# Designing a nanobody against a DUF4926 protein

The target is a DUF4926 domain-containing protein from Cyanophyceae.

Target sequence: MNETIKLLDVVALTEDLPEVNLYRGQVGTIVEILAGGKAFEVEFCDPSGRTYESLGLQPEQFIVLYFAPVSRAYSSFQVNEPR

Starting nanobody, numbered sequentially along the chain: DVQLVESGGGLVQAGGSLRVSCAASGRTFSILAMGWFRQAPGKEREFVAAIIGFDDKTYYADSVKGRFTISRDSAKNTVYLQMNSLKPEDTAVYYCAAATYASRRKLYRQEIYQYWGQGTQVTVSS

All structures and binding effects here are computed, not measured.

## CDR3 and its neighbor CDR1

What happens to the nanobody with threonine in place of Tyr101 and aspartate in place of Glu111?

Result: The pair is predicted to be very harmful. Tyr101 lies against the target's hydrophobic Leu17, Val20 and Leu55, whereas Glu111 only grazes target Glu19. The variant yields no reliable complex. Losing the ring is the likelier cause, though the two effects are not separated.

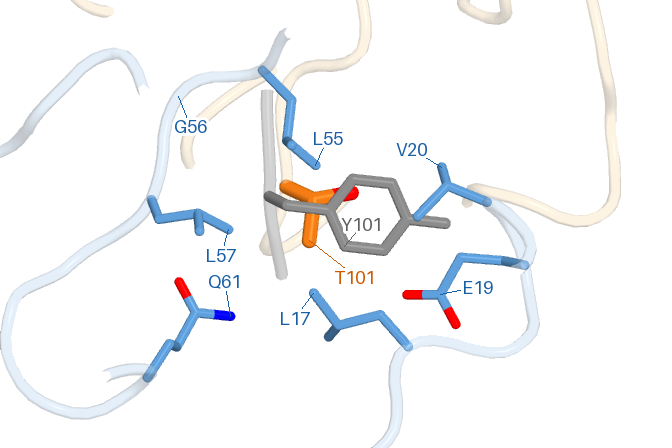
Threonine (orange) in place of Tyr101 (gray), with target residues including Leu17, Val20 and Leu55 (blue). Each close-up shows one of several predicted models, with close polar atoms joined by dashes; only those that persist from model to model count as bonds in the text.

How does isoleucine in place of the binder's Arg104 fare?

Result: It is predicted to be very harmful. Arg104 forms salt bridges with target Glu32 and Glu41. A short, uncharged side chain cannot pair with these acids, which may be why no convincing complex emerges.

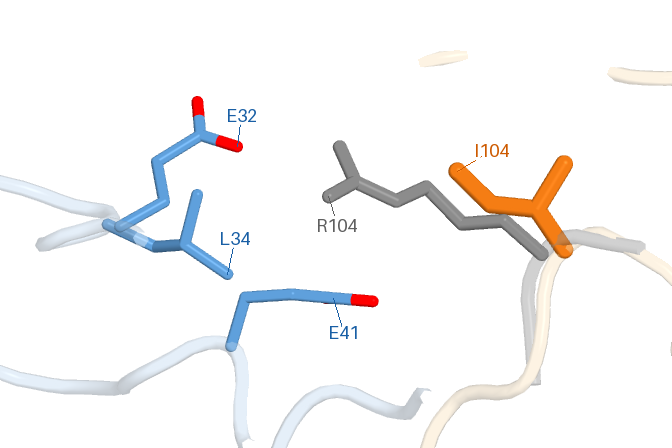
Isoleucine in place of Arg104, with target Glu32, Leu34 and Glu41.

What about serine in place of Phe29 in CDR1, with valine in place of Ala102 in CDR3?

Result: This variant is predicted to be helpful and becomes the working design. Position 102 keeps its backbone hydrogen bond with target Gly56. Position 29 loses its bond to target Gln58, but the backbones of binder Ser30 and Thr100 each gain one, and Tyr101 bonds to target Glu19. These gains may outweigh losses that include Arg104's bridge to target Glu32.

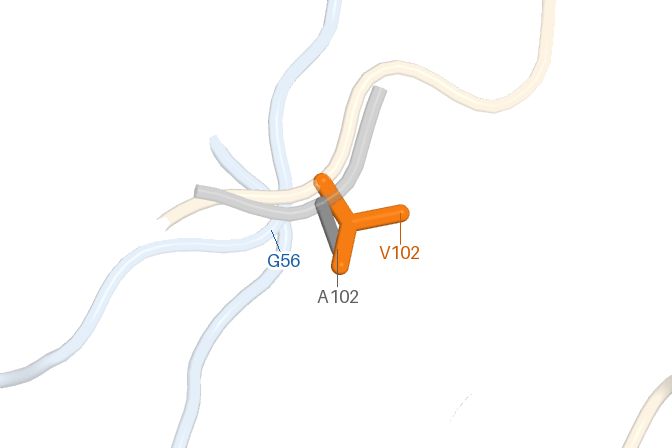
Valine in place of Ala102, with target Gly56.

How does the binder respond to histidine in place of Ile31 and isoleucine in place of Tyr101?

Result: Together they are predicted to be very harmful. No dependable binding geometry remains. Ile31 only brushes target Gln58, so suspicion falls on losing Tyr101's packing and hydrogen bond.

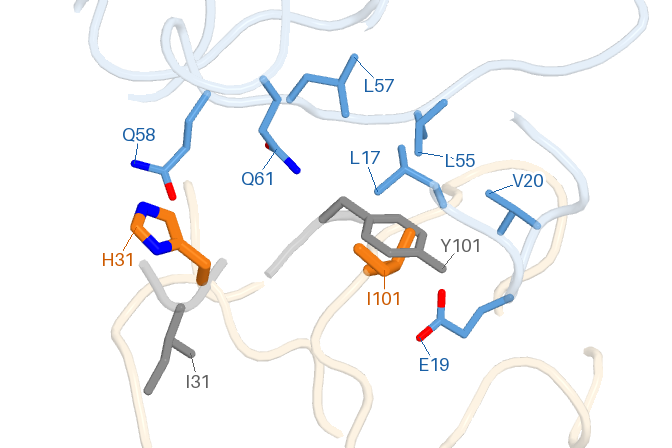
Isoleucine in place of Tyr101 and histidine in place of Ile31, with target Leu17, Val20, Leu55 and Gln58.

What follows from isoleucine in place of Leu32 and tyrosine in place of Glu111 in the binder?

Result: The combination is predicted to be harmful. Leu32 contacts target Ala39, Leu57 and Gln58, but isoleucine reaches only Gln58, perhaps because it branches closer to the backbone. Tyr111, like the glutamate, hardly meets target Glu19.

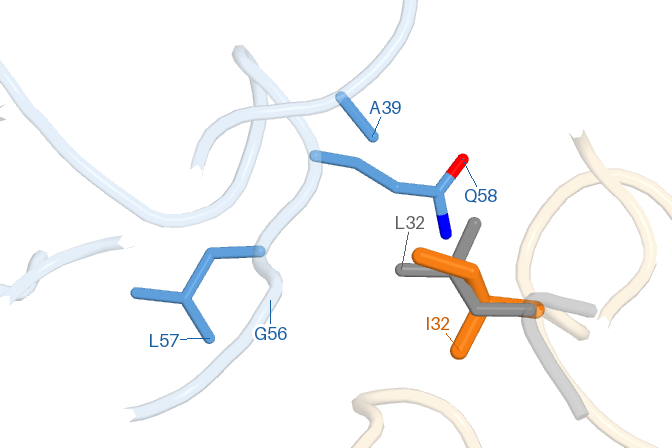
Isoleucine in place of Leu32, with target Ala39, Leu57 and Gln58.

What does leucine in place of the binder's Tyr101 do alone?

Result: This replacement is predicted to be very harmful. Leucine touches target Leu17, Glu19 and Val20, but loses Leu55 and the hydrogen bond to Glu19. Hydrophobicity alone seems insufficient: spanning this patch apparently takes a broad ring.

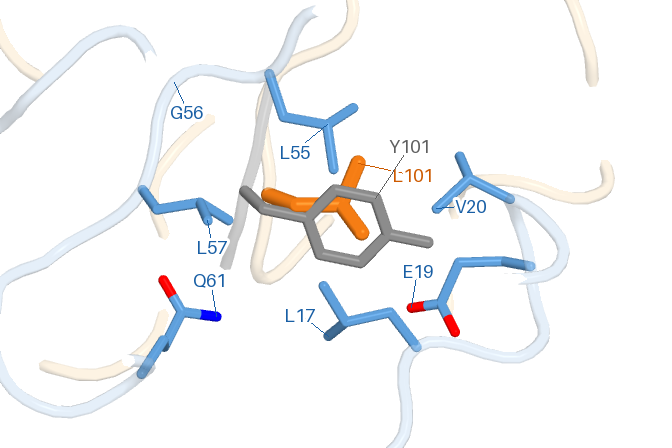
Leucine in place of Tyr101, with target Leu17, Glu19, Val20 and Leu55.

And valine in place of the binder's Thr100?

Result: Valine is predicted to be harmful. The backbone keeps its hydrogen bond to target Gln61 but loses the one to Gln58. The side chains are similar in shape, so threonine's hydroxyl may help position the loop beside these polar residues.

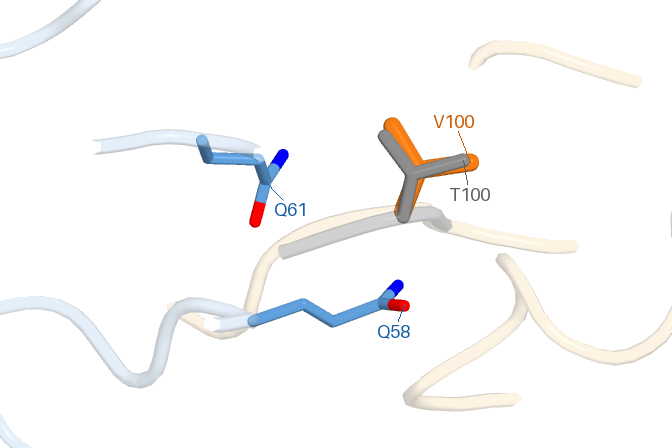
Valine in place of Thr100, with target Gln58 and Gln61.

## CDR2 and the rim of the site

What is the effect of asparagine in place of the binder's Glu111?

Result: It is predicted to be harmless, with no real gain, and is not kept. Asparagine sits more closely against target Glu19, but this peripheral contact seems to matter little.

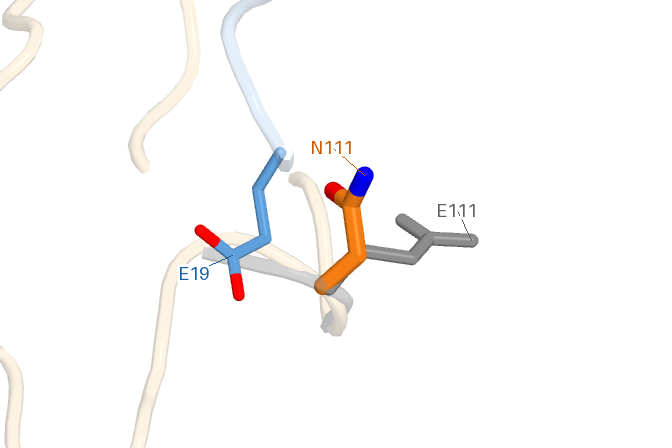
Asparagine in place of Glu111, with target Glu19.

How does the binder fare with phenylalanine in place of Leu32 and glutamate in place of Phe54?

Result: The pair is predicted to be very harmful. The nanobody can no longer be placed reliably. A ring at 32 may crowd target Ala39 and Leu57, while glutamate puts a charge where CDR2's Phe54 covers the target's nonpolar Leu34 and Ala35. Either could be responsible.

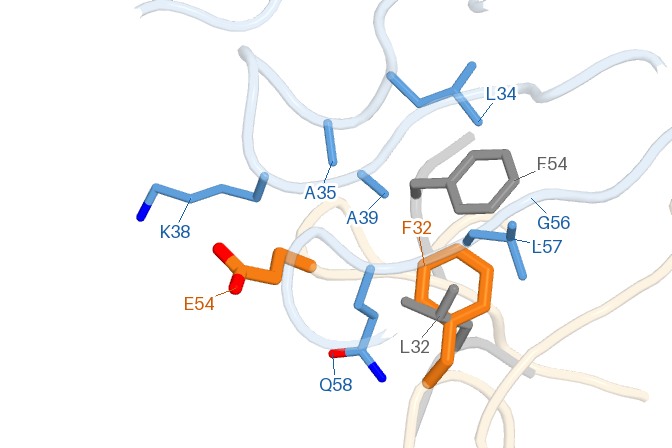
Phenylalanine in place of Leu32 and glutamate in place of Phe54, with target Leu34, Ala35, Ala39 and Leu57.

What about leucine in place of Ser103 and arginine in place of Gln114, both in CDR3?

Result: These replacements are predicted to be harmful. Leu103 gains packing against target Val20, Glu53 and Leu55, yet binder Lys106 loses its salt bridge to Glu53, and position 114 loses its faint contact with target Glu19. The added packing may not repay the lost charge pairing.

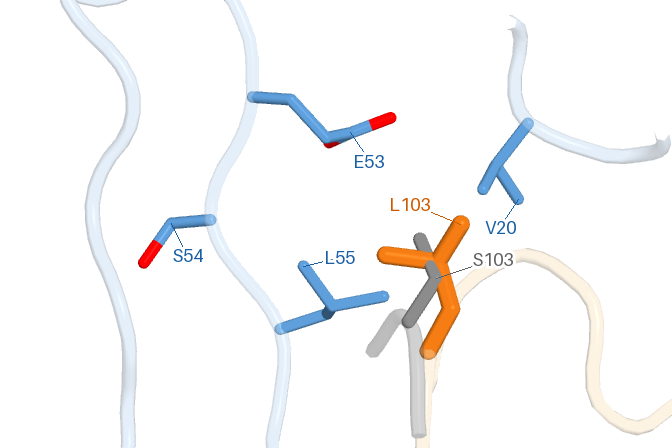
Leucine in place of Ser103, with target Val20, Glu53 and Leu55.

What comes of tyrosine in place of the binder's Phe54?

Result: Tyrosine is predicted to be helpful and joins the working design. The ring stays on target Leu34 and Ala35 and also reaches Ala39, suggesting fuller coverage of this nonpolar surface.

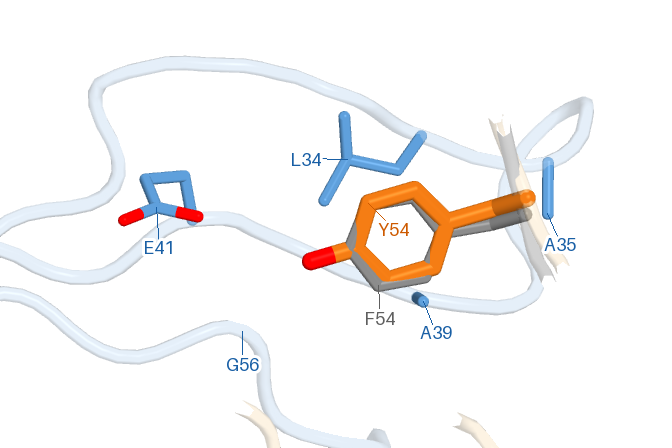
Tyrosine in place of Phe54, with target Leu34, Ala35 and Ala39.

Suppose the binder has isoleucine in place of Leu32 and leucine in place of Arg105: what then?

Result: This variant is predicted to be very harmful. Ile32 again loses target Ala39 and Leu57, and binder Thr100 loses its bond to target Gln58. Neither residue at 105 contacts the target steadily, so the contacts leave its share unexplained.

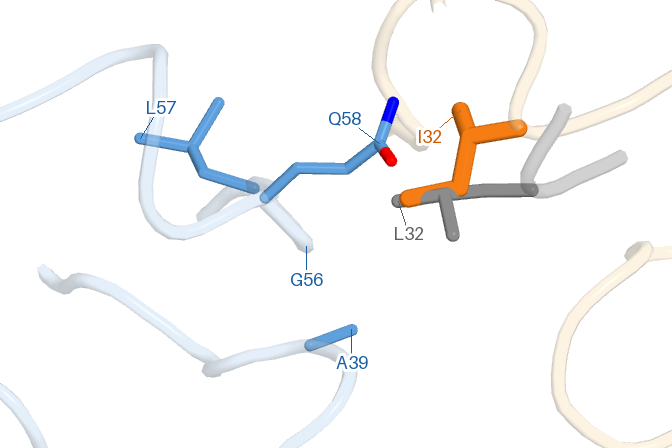
Isoleucine in place of Leu32, with target Ala39, Leu57 and Gln58.

## Around the target's Glu19, Val20 and Leu55

How does CDR3 respond to phenylalanine in place of Tyr101 and threonine in place of Ile112?

Result: The pair is predicted to be harmless but no improvement, and is not kept. Phenylalanine preserves the packing on target Leu17, Val20 and Leu55. The hydroxyl's bond to target Glu19 disappears, while binder Gln114 gains one. Position 112 loses a light touch on target Val20.

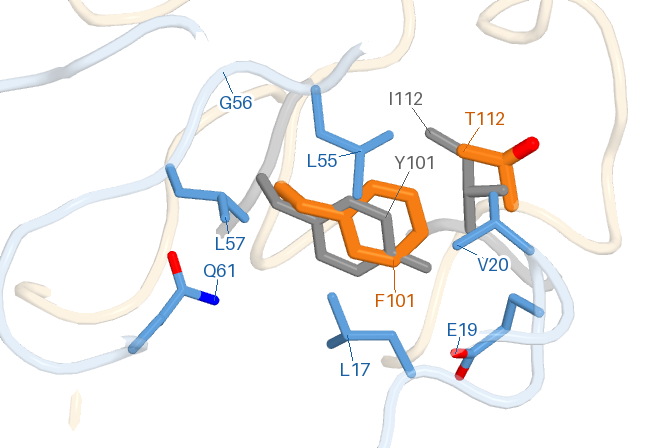
Phenylalanine in place of Tyr101 and threonine in place of Ile112, with target Leu17, Glu19, Val20 and Leu55.

What do phenylalanine in place of Tyr54 and arginine in place of Ser103 do to the binder?

Result: They are predicted to be very harmful. No trustworthy complex is obtained. Earlier designs accommodate Phe54, so the larger problem is probably fitting arginine where a small serine skirts target Val20, Glu53, Ser54 and Leu55.

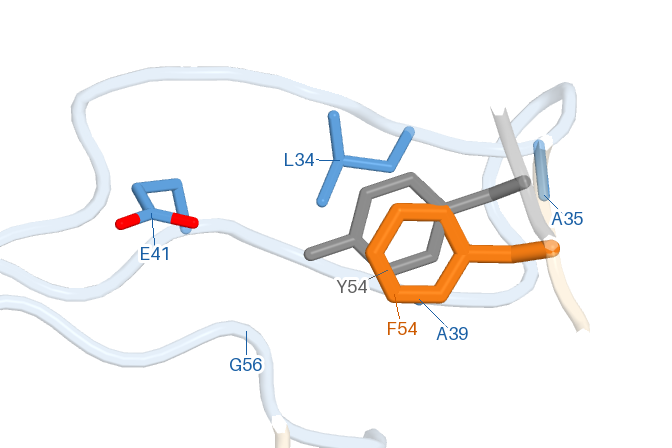
Phenylalanine in place of Tyr54, with target Leu34, Ala35 and Ala39.

What if the binder has phenylalanine in place of Tyr101 and serine in place of Val102?

Result: This combination is predicted to be helpful, and both replacements enter the working design. Phe101 covers the hydrophobic patch, and Ser102 retains the backbone bond with target Gly56. Binder Ser29 and Gln114 gain hydrogen bonds to target Gln58 and Glu19, respectively, and Arg104 regains target Glu32, although Thr100 lets go of Gln58. Neither replacement can be credited alone.

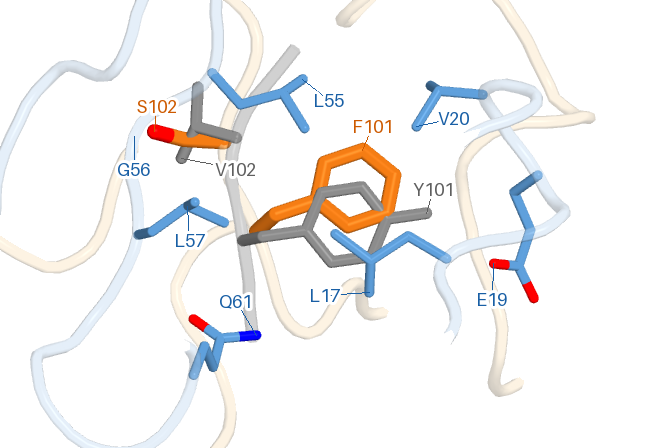
Phenylalanine in place of Tyr101 and serine in place of Val102, with target Leu17, Val20, Leu55 and Gly56.

What happens with the binder's rings exchanged: phenylalanine in place of Tyr54 and tyrosine in place of Phe101?

Result: The exchange is predicted to be harmful. Position 54 keeps its partners and Tyr101 recovers its bond to target Glu19, so the contacts offer no explanation. The outcome does agree with the earlier preference for tyrosine at 54.

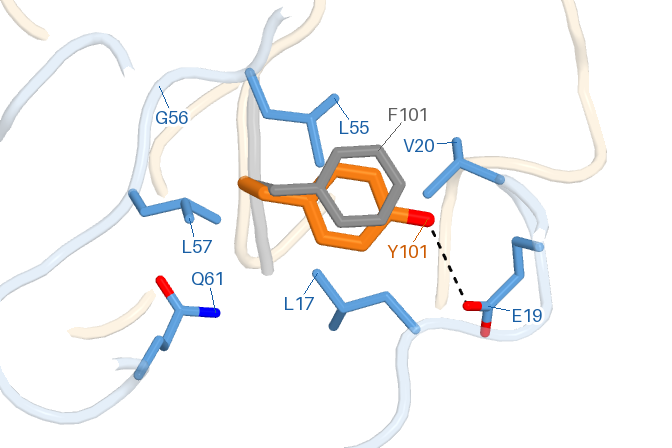
Tyrosine in place of Phe101, with target Leu17, Glu19, Val20 and Leu55.

How do leucine in place of Ala33 and histidine in place of Gln114 affect the binder?

Result: The pair is predicted to be helpful and is carried forward. His114, like glutamine, rests against target Glu19 and hydrogen-bonds to it. Position 33 makes no lasting target contact either way. Binder Phe101 loses touch with Glu19, while Arg104 gains a salt bridge to target Glu41, so the benefit may be indirect.

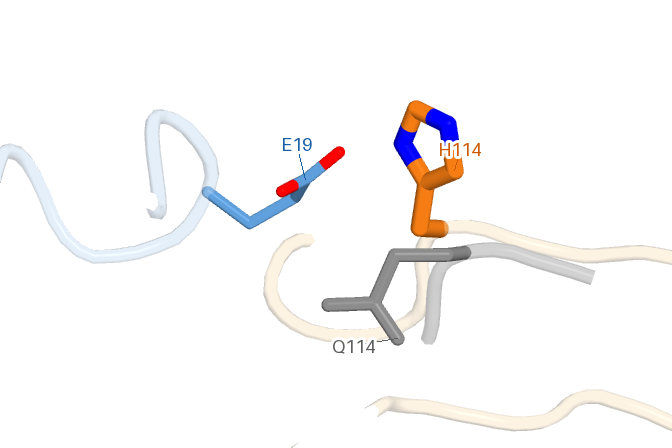
Histidine in place of Gln114, with target Glu19.

What about leucine in place of the binder's Phe101?

Result: Leucine is predicted to be very harmful. It contacts target Leu17 and Glu19 but loses Val20 and Leu55, again suggesting that the patch needs an aromatic ring's reach.

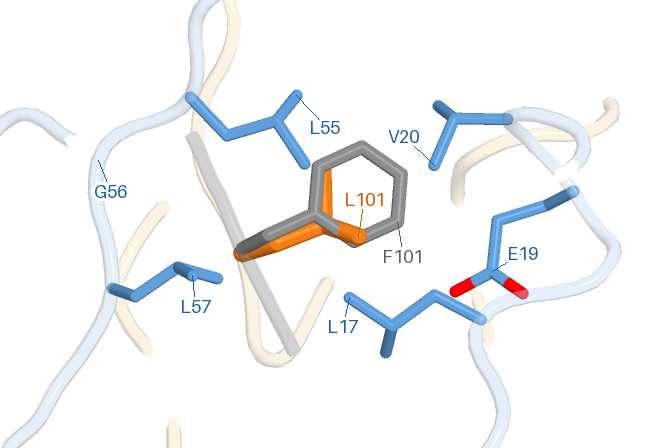
Leucine in place of Phe101, with target Leu17, Glu19, Val20 and Leu55.

## The whole interface

The best design carries the replacements Ser29, Leu33, Tyr54, Phe101, Ser102 and His114. It is predicted to be far better than the start, with a confidently modelled interface.

Final sequence: DVQLVESGGGLVQAGGSLRVSCAASGRTSSILLMGWFRQAPGKEREFVAAIIGYDDKTYYADSVKGRFTISRDSAKNTVYLQMNSLKPEDTAVYYCAAATFSSRRKLYRQEIYHYWGQGTQVTVSS

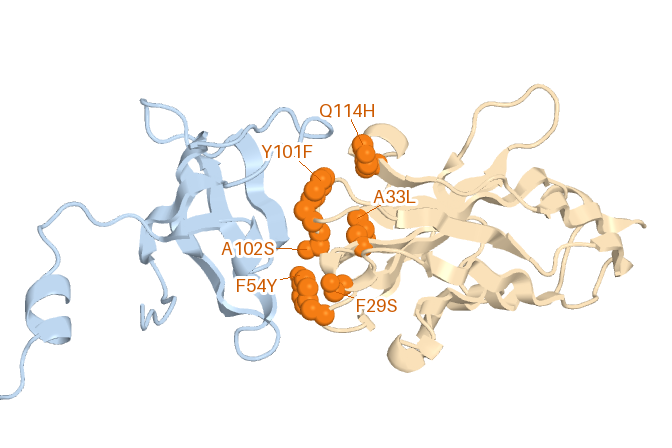
The final complex, with the target pale blue, the binder pale orange and side chains that differ from the start as orange spheres.

The predictions favor a binder with an aromatic ring at 101 across target Leu17, Val20 and Leu55, tyrosine at 54 over target Leu34, Ala35 and Ala39, and leucine at 32 against target Leu57 and Gln58. They also favor a positive stretch of CDR3: Arg104 pairs with target Glu32 and Glu41, and Arg105 and Lys106 with target Glu53.

Binder positions 29, 100 and 102 supply backbone hydrogen bonds, with threonine preferred to valine at 100, while a polar residue at 114 meets target Glu19. The predictions argue against a nonaromatic residue at 101 or isoleucine at 104. Less certainly, since the evidence comes from paired replacements, they disfavor reshaping Leu32, an acid at 54 and bulk at 103.